# Substitutions in a minibinder against IMP3

The starting design is a 66-residue minibinder with two helices joined by a loop. It lies against U3 small nucleolar ribonucleoprotein protein IMP3 from Endopterygota. All structures and binding outcomes here are computed rather than measured.

Target sequence: MVRKLKYHEQKLLKKVDFITWKVDNGGKETKILRRYHIRKPADYTKYNKLSREIRTLCEKIANLEKTDPFKSEAGSMLLQKLYDMGLTRNTMDLSVASTVSASSFCRRRLPVVMVKNRLSQNLKNATDLIEQGHIRVGPDMITDPAFLVTRNLEDFVTWVDSSKIKQHVLNYNDERDDFALV

Starting design: MLSEEEENMELLRRSQREMREELKRAKELSDRLVKHKAKKMSVQEARDFAELFKRIFYTLNKMNKL

A model of the two together, with the target as the first chain:
């Protein structure tokens, strides 16, 4: 028998997590969240929305007249920004900006860069290390795993406690990662 | 390590300055677009373009803010 009383109860049933799974378009969101160890699904939703907005902007820029100075200026600013973020591989053509996807953003997340740089063996460990305050980007400790690493910052991802203040003493194993850098 | 740390700090300060200048340029471009309208755009279409452009730059910068 169908429950037809309590309008809010019917809306809640549509929002139950298992219903969300059914509308996940073939499990694409779940695969991406698992692959990149994304603990907040809203991050994926935001990346997906932003990549769609970038594509919309590309279309609007492409529709401007070739001789319009706004077209060249807006296009170059967009391409340069995406390249600096590491979301695209070059700035040759506006169509490059159209290739940005949610996965492009996922690959720029701090844990993913950490694994790529071999600071951690896996994304779960990398995410835990970030949240525990063990990782810095340049001079700043970053505790948000959703932090996106730009091209300029890739080489500056390292441990908070560099242990370089006492270079000769730093070879003592008791002060390694087992003790949560003091 | 002292000079290396100083280079890291300067790189980060420069990066932050460049991000602020980038947002300023995006705002200036958006304001010019609304004021002069691109050919065949309505005023509302120009505002929508400008808002989308500014929102994208702001959102991207927020995701990598130190």
């Amino acid at each position: 028998m169908v429950r037809k009383l309590k309008y809010h109860e019917q809306k809640l049933l549509k929002k139950v997590d298992f219903i969300t799974w059914k509308v996940d378009n073939g499990g694409k969101e779940t695969k991406i969240l698992r692959r990149y160890h994304i603990r907040k699904p809203a991050d994926y939703t935001k990346y997906n929305k932003l990549s769609r907005e970038i594509r919309t902007l590309c279309e609007k820029i492409a529709n401007l007249e070739k001789t319009d100075p706004f077209k060249s200026e807006a296009g170059s600013m967009l391409l340069q920004k995406l390249y600096d973020m590491g979301l695209t591989r070059n700035t040759m053509d506006l169509s490059v900006a159209s290739t940005v996807s949610a996965s492009s953003f996922c690959r720029r997340r701090l844990p993913v860069v950490m694994v790529k740089n071999r600071l951690s063996q896996n994304l779960k460990n990398a995410t835990d290390l970030i949240e525990q305050g063990h990782i810095r980007v340049g001079p700043d400790m970053i505790t948000d795993p959703a932090f996106l690493v730009t091209r300029n910052l890739e080489d500056f991802v390292t441990w908070v406690d560099s242990s370089k203040i006492k270079q000769h003493v730093l070879n003592y194993n008791d002060e390694r990662d087992d003790f949560a850098l003091v | 390590m002292l000079s290396e740390e100083e280079e890291n700090m300067e790189l980060l300060r420069r990066s932050q300055r460049e991000m602020r200048e980038e947002l300023k340029r995006a705002k200036e471009l958006s304001d010019r677009l609304v004021k002069h309208k691109a050919k065949k755009m309505s005023v509302q279409e120009a505002r929508d373009f400008a808002e989308l452009f500014k929102r994208i730059f702001y959102t991207l910068n927020k995701m990598n803010k130190l």

The binder's second helix lays Phe49, Leu52, Phe53, Ile56, Phe57 and Leu60 along a largely hydrophobic surface that includes target Leu50, Leu57, Met77 and Met85. Further along, binder Met63 forms a backbone hydrogen bond with target Leu148. The first helix meets target Pro139 near one end and target Phe70 near the other.

Each step alters the binder and is compared with the reference, the best design up to that point.

## Step 1: p.Leu29Phe

What happens when this first-helix leucine becomes aromatic?

Prediction: Predicted affinity rises, and the variant becomes the reference. Like leucine, Phe29 rests against target Phe70, Glu73 and Ala74, so its broader ring may simply fill the site better. Elsewhere, binder Phe49 reaches target Ala74, and the backbone of binder Lys39 hydrogen-bonds to target Asp68.

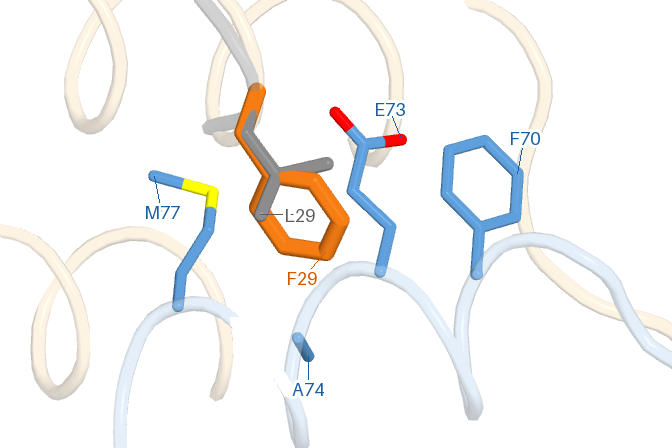
The p.Leu29Phe site, with the old side chain gray, the new one orange, and target Phe70, Glu73, Ala74 and Met77 blue. In every panel, a dashed line is a polar contact in that particular model; the description keeps to bonds found in a majority of the models.

## Step 2: p.Glu4Asp

Does a shorter acid near the binder's N terminus matter?

Prediction: Modelled affinity stays about level, and the reference stands. Neither side chain keeps a steady contact with the target, and the charge is conserved.

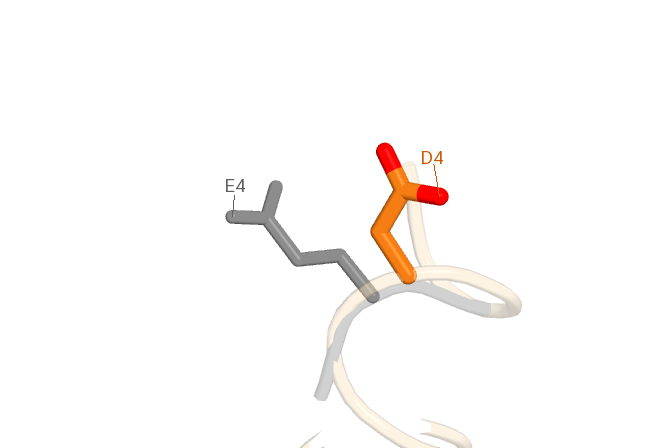
The p.Glu4Asp site, with the old binder laid onto the new pose and no target residue near enough to draw.

## Step 3: p.Lys37Tyr

How does tyrosine fare in place of lysine in the connecting loop?

Prediction: Predicted affinity falls sharply, so lysine stays. Lys37 only grazes target Phe70, whereas tyrosine lies against target Leu64 and Phe70 and hydrogen-bonds to Asp68. However, binder Leu33, Lys39 and Lys40 lose their respective contacts with target Phe70, Asp68 and Glu65. Accommodating the ring may cost its neighbours more than it contributes.

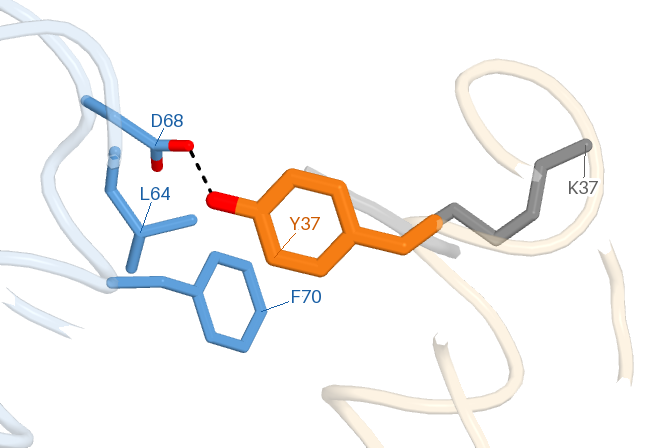
The p.Lys37Tyr site beside target Leu64, Asp68 and Phe70.

## Step 4: p.Ile56Glu

What follows from placing an acid midway along the second helix?

Prediction: This is expected to hurt greatly and is not kept. Ile56 nestles against target Glu53, Ile54 and Leu57. Glutamate instead forms a salt bridge with target Lys81, the pose shifts, and binder Leu12, Phe49 and Leu60 each lose packing. A charge probably fits poorly between hydrophobic side chains and another acid.

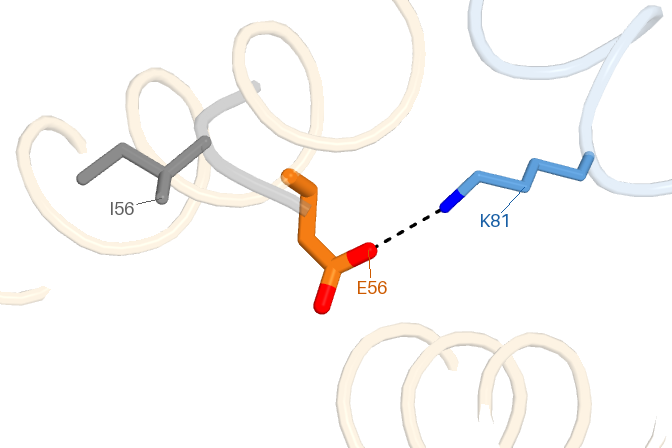
The p.Ile56Glu site and target Lys81, with the old binder laid onto the new pose.

## Step 5: p.Met63Tyr and p.Asn64Ser

What do a ring and a smaller polar residue do together at the end of the second helix?

Prediction: The pair is expected to help, and both enter the reference. Tyr63 keeps methionine's packing with target Tyr47, Leu50 and Leu148 and the backbone hydrogen bond, but loses target Lys46 and Phe105. Ser64 trades asparagine's packing against target Met85 and Thr150 for a hydrogen bond to the Leu148 backbone. Binder Leu66 also gains target Val137. This end may seat better, though neither substitution can be credited alone.

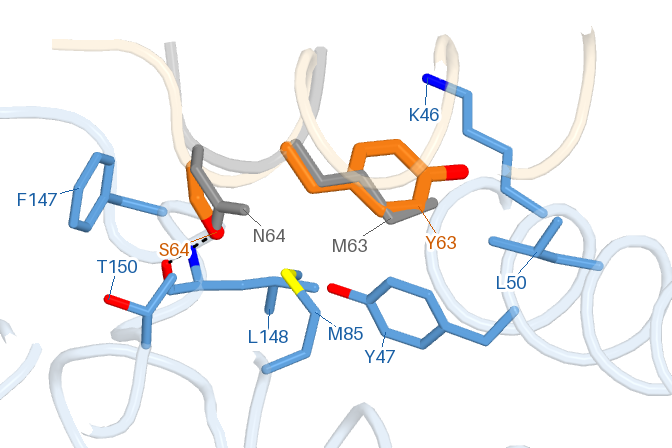
The p.Met63Tyr and p.Asn64Ser sites among target Lys46, Tyr47, Leu50, Met85, Phe147, Leu148 and Thr150.

## Step 6: p.Glu5Arg

What does reversing a charge early in the first helix do?

Prediction: Little change in affinity is expected, and the reference remains. Glu5 only brushes target Lys164, and arginine finds no lasting partner, suggesting a peripheral position. Binder Leu66 slips off target Val137 without evident cost.

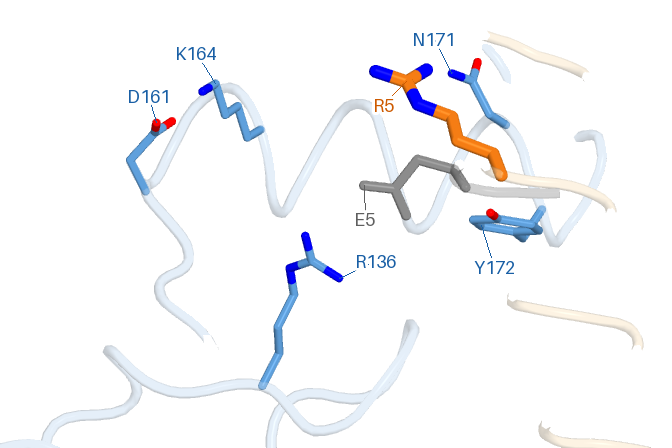
The p.Glu5Arg site with target Arg136, Asp161, Lys164, Asn171 and Tyr172.

## Step 7: p.Thr59Leu

How does a more hydrophobic side chain fare at this second-helix position?

Prediction: Computed affinity hardly moves, so threonine stays. Both residues lean on target Leu50. Nearby, binder Tyr63 swaps target Tyr47 for Lys46, and binder Ser64 exchanges its hydrogen bond for packing, changes that may offset one another.

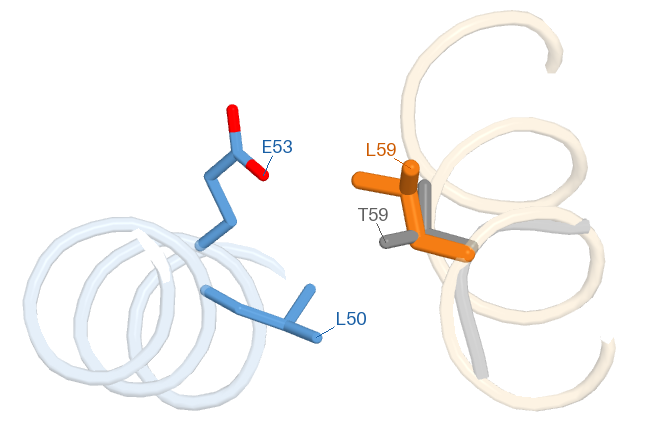
The p.Thr59Leu site beside target Leu50 and Glu53.

## Step 8: p.Arg32Tyr

What if this arginine late in the first helix becomes tyrosine?

Prediction: There is a large fall in predicted affinity, and arginine is retained. Its salt bridge with target Glu73 gives way to tyrosine packing against target Phe70. Binder Phe29 also loses target Glu73 and Met77, and binder Leu33 loses Phe70. The missing charge pair and disturbed packing plausibly outweigh the contacts gained elsewhere.

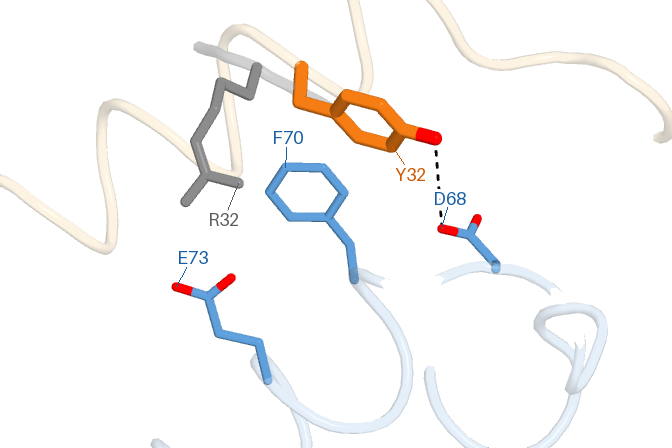
The p.Arg32Tyr site with target Asp68, Phe70 and Glu73.

## Step 9: p.Arg32Asn and p.Lys37Phe

How does an amide in the first helix combine with phenylalanine in the loop?

Prediction: Together they are expected to hurt badly, and neither is kept. Asn32 lacks the salt bridge to target Glu73 and scarcely reaches target Phe70. Phe37 settles against target Leu64 and Phe70, where lysine made only glancing contact. Both changes echo earlier losses at these positions, but their shares cannot be separated.

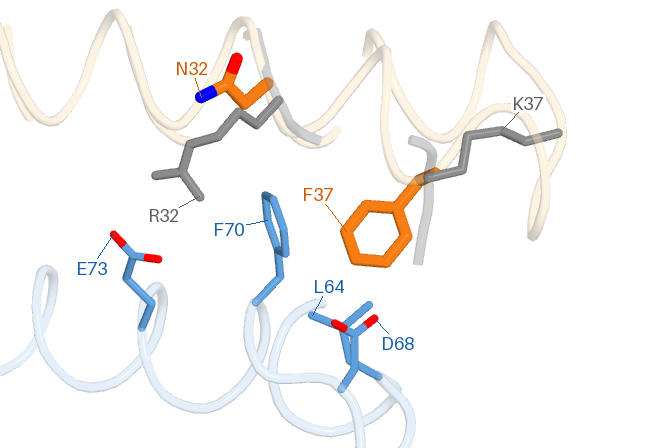
The p.Arg32Asn and p.Lys37Phe sites with target Leu64, Asp68, Phe70 and Glu73.

## Step 10: p.Ile56Val

What is the effect of trimming this second-helix isoleucine by one carbon?

Prediction: Predicted affinity holds roughly steady, and isoleucine stays. Valine keeps target Glu53 and Leu57 while giving up Ile54. Set beside the glutamate result, this suggests that nonpolar character matters more here than exact size.

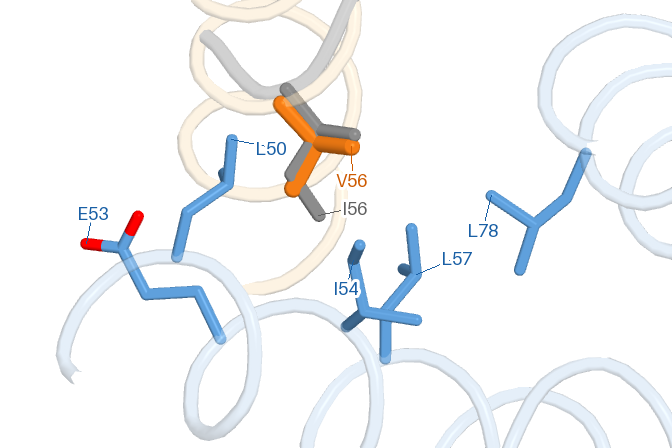
The p.Ile56Val site among target Leu50, Glu53, Ile54, Leu57 and Leu78.

## Step 11: p.Phe57Trp

Does a larger ring at the neighbouring position make a difference?

Prediction: The substitution is expected to be neutral, leaving the reference as it is. Tryptophan meets target Met77, Leu78 and Lys81 just as phenylalanine does. There appears to be room for the extra bulk, but it finds no new partner.

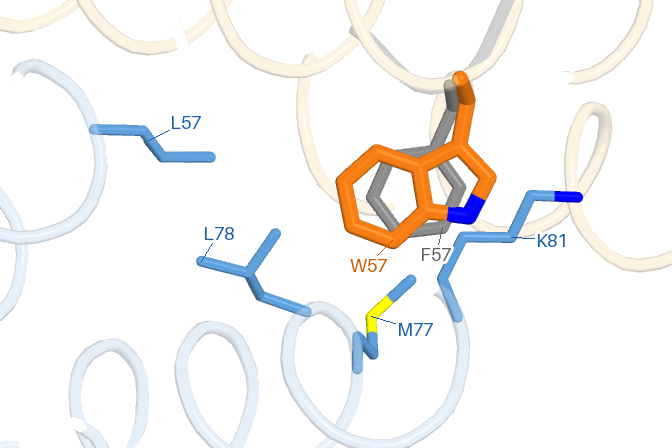
The p.Phe57Trp site with target Leu57, Met77, Leu78 and Lys81.

## Step 12: p.Glu18Asn and p.Leu60Glu

What happens when the first helix loses an acid and the second gains one?

Prediction: Modelled affinity falls steeply, and both substitutions are set aside. Position 18 loses only a faint contact with target Asn152. Leu60 sits among target Leu50, Lys81, Met85 and Phe105, and glutamate holds none of them. Binder Asn61 also loses its hydrogen bond to Lys81. Removing the hydrophobic leucine is the likelier cause, although it is not tested alone.

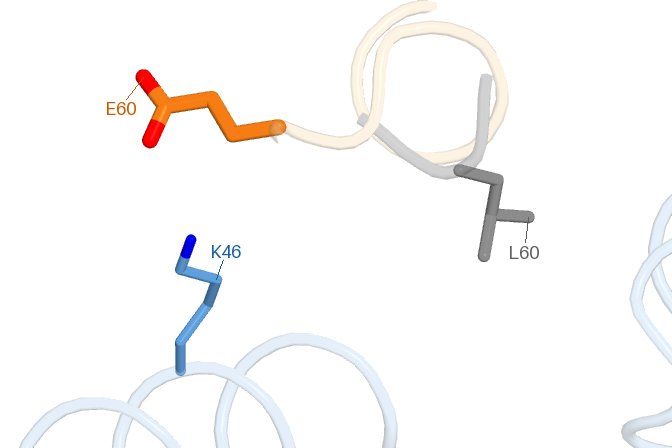
The p.Leu60Glu site and target Lys46, with the old binder laid onto the new pose.

## Step 13: p.Phe29Tyr

What does adding a hydroxyl to this first-helix ring do?

Prediction: Expected affinity is much the same, so phenylalanine stays. Tyrosine retains target Phe70, Glu73 and Ala74, loses Met77, and hydrogen-bonds to the Phe70 backbone. That bond may only repay the cost of taking the hydroxyl out of water.

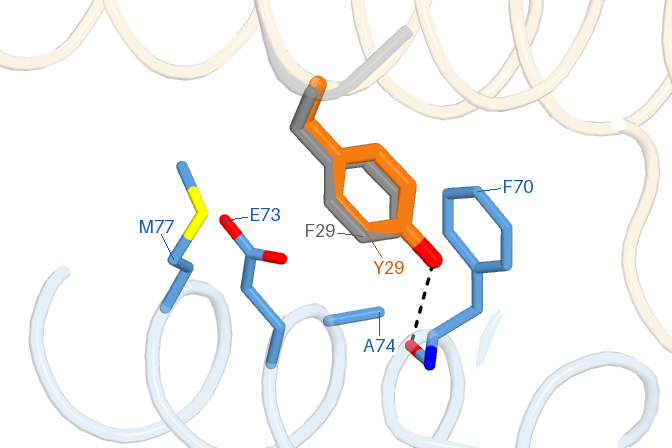
The p.Phe29Tyr site with target Phe70, Glu73, Ala74 and Met77.

## Step 14: p.Leu33Met and p.Leu66Phe

How does the design respond to replacing leucines in the first helix and at the C terminus?

Prediction: No clear shift in affinity is predicted, and neither substitution is adopted. Met33 touches target Phe70 as leucine does. Phe66 keeps target Phe147 but loses Val137 and Ile142, which suggests that the exact packing of the terminal residue matters little.

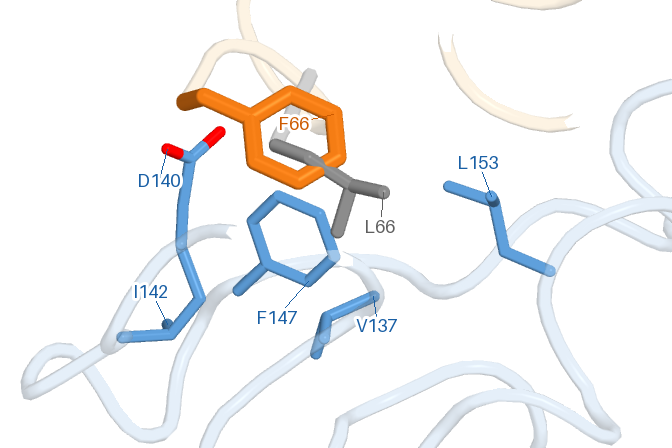
The p.Leu66Phe site among target Val137, Asp140, Ile142, Phe147 and Leu153.

## Step 15: p.Tyr63Phe

What does removing the hydroxyl from this second-helix ring do?

Prediction: Computed affinity is essentially unchanged, and tyrosine remains. Phenylalanine preserves the packing with target Tyr47, Leu50 and Leu148 and adds Phe105. The hydrogen bond to Leu148 runs between backbones and survives, so the hydroxyl seems dispensable.

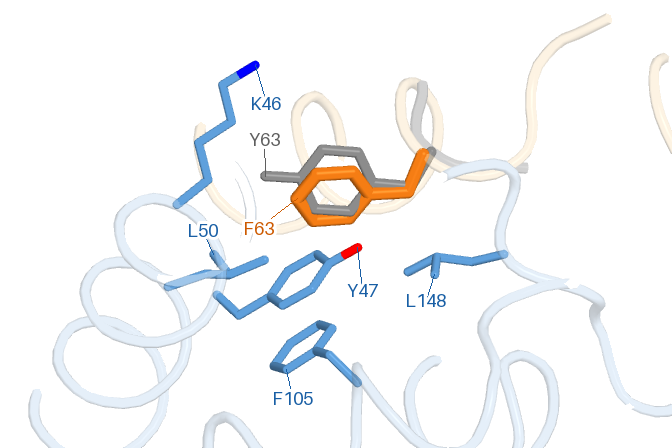
The p.Tyr63Phe site with target Lys46, Tyr47, Leu50, Phe105 and Leu148.

## Step 16: p.Leu52Gln

What if this second-helix leucine becomes polar but stays uncharged?

Prediction: This is expected neither to help nor to hurt, and the reference stands. Leucine lies across target Glu53, Thr56, Leu57 and Lys60. Glutamine keeps Leu57 and hydrogen-bonds to Thr56, Lys60 and the Glu53 backbone. This partly polar patch apparently accepts hydrogen bonds in place of packing.

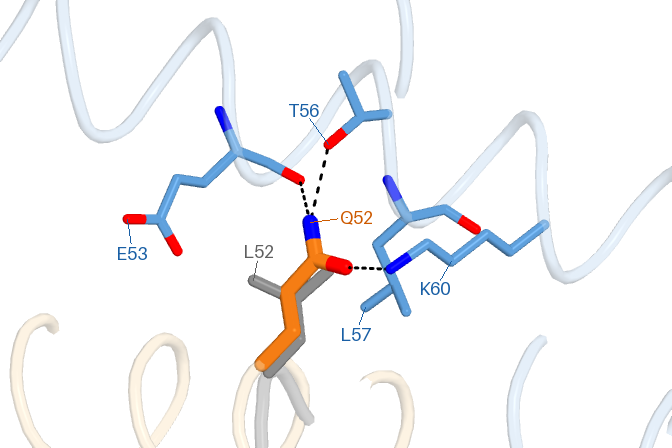
The p.Leu52Gln site with target Glu53, Thr56, Leu57 and Lys60.

## Step 17: p.Leu12Lys

How does a positive charge fare in place of this first-helix leucine?

Prediction: Modelled affinity rises, and Lys12 joins the reference. Lysine keeps leucine's contact with target Pro139 and adds packing and a salt bridge with target Asp140. Its carbon chain probably stands in for leucine while its amine reaches the acid. Contacts also shift elsewhere, with binder Ser64 gaining target Met85 and losing its hydrogen bond to target Leu148.

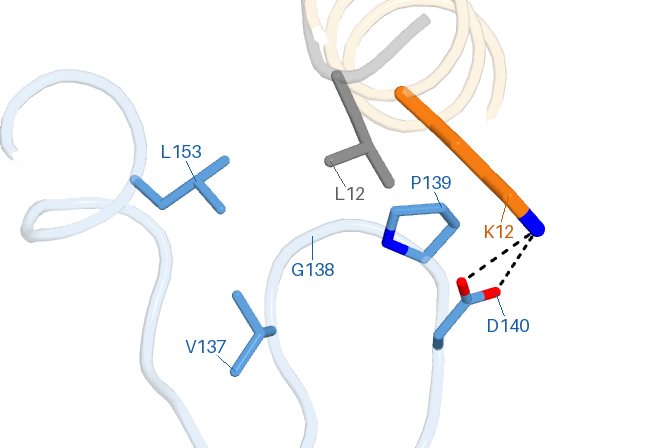
The p.Leu12Lys site with target Val137, Gly138, Pro139, Asp140 and Leu153.

## Step 18: p.Lys37Arg and p.Phe53Gly

What results from arginine in the loop together with glycine in the second helix?

Prediction: Predicted affinity stays about where it is, and the pair is not carried forward. Arg37, like lysine, only skims target Phe70. Gly53 gives up the ring's packing with target Leu57, Ala74 and Met77, leaving a faint touch on Leu57, while binder Ile56 gains target Leu50. The contacts do not explain why the loss costs so little.

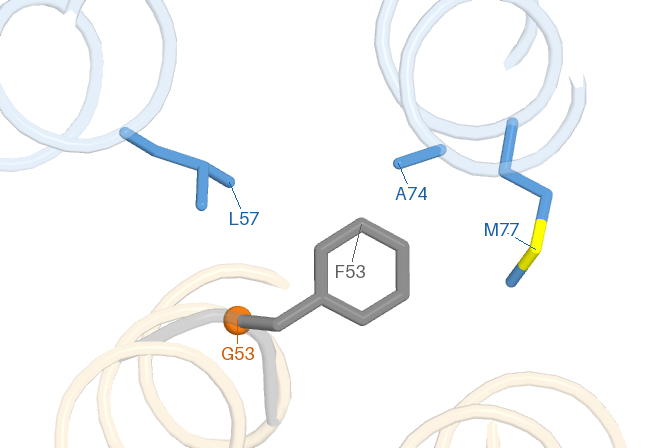
The p.Phe53Gly site with target Leu57, Ala74 and Met77.

## The best design of the series

The final reference carries p.Leu12Lys, p.Leu29Phe, p.Met63Tyr and p.Asn64Ser. It ranks far above the start in predicted affinity, and its interface is modelled with confidence.

Final design: MLSEEEENMELKRRSQREMREELKRAKEFSDRLVKHKAKKMSVQEARDFAELFKRIFYTLNKYSKL

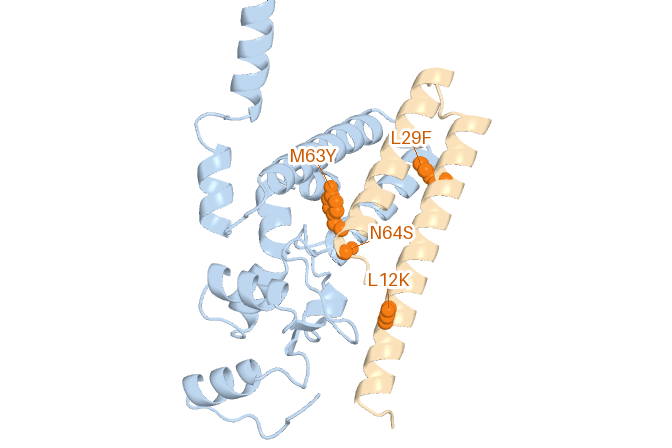
The whole final complex, with the target pale blue, the binder pale orange, and side chains that differ from the start as orange spheres.

## What IMP3 wants from a binder

The predictions favor a hydrophobic second-helix face against target Leu50, Leu57, Met77 and Met85. Binder position 56 suits isoleucine or valine, position 57 takes phenylalanine or tryptophan, and position 60 probably needs a nonpolar residue such as leucine. Position 52 can be polar, and position 53 tolerates glycine, at least alongside Arg37. At the helix end, an aromatic residue at 63 paired with Ser64 is favored, with the backbone hydrogen bond to target Leu148 intact.

On the first helix, the predictions favor phenylalanine or tyrosine at 29 beside target Phe70, arginine at 32 opposite target Glu73, and lysine at 12 reaching past target Pro139 to Asp140.

They argue against an acid at binder position 56 and probably at 60, against giving up Arg32, and against an aromatic ring at 37, where lysine or arginine is tolerated. A new contact is best judged together with the neighbouring contacts it displaces.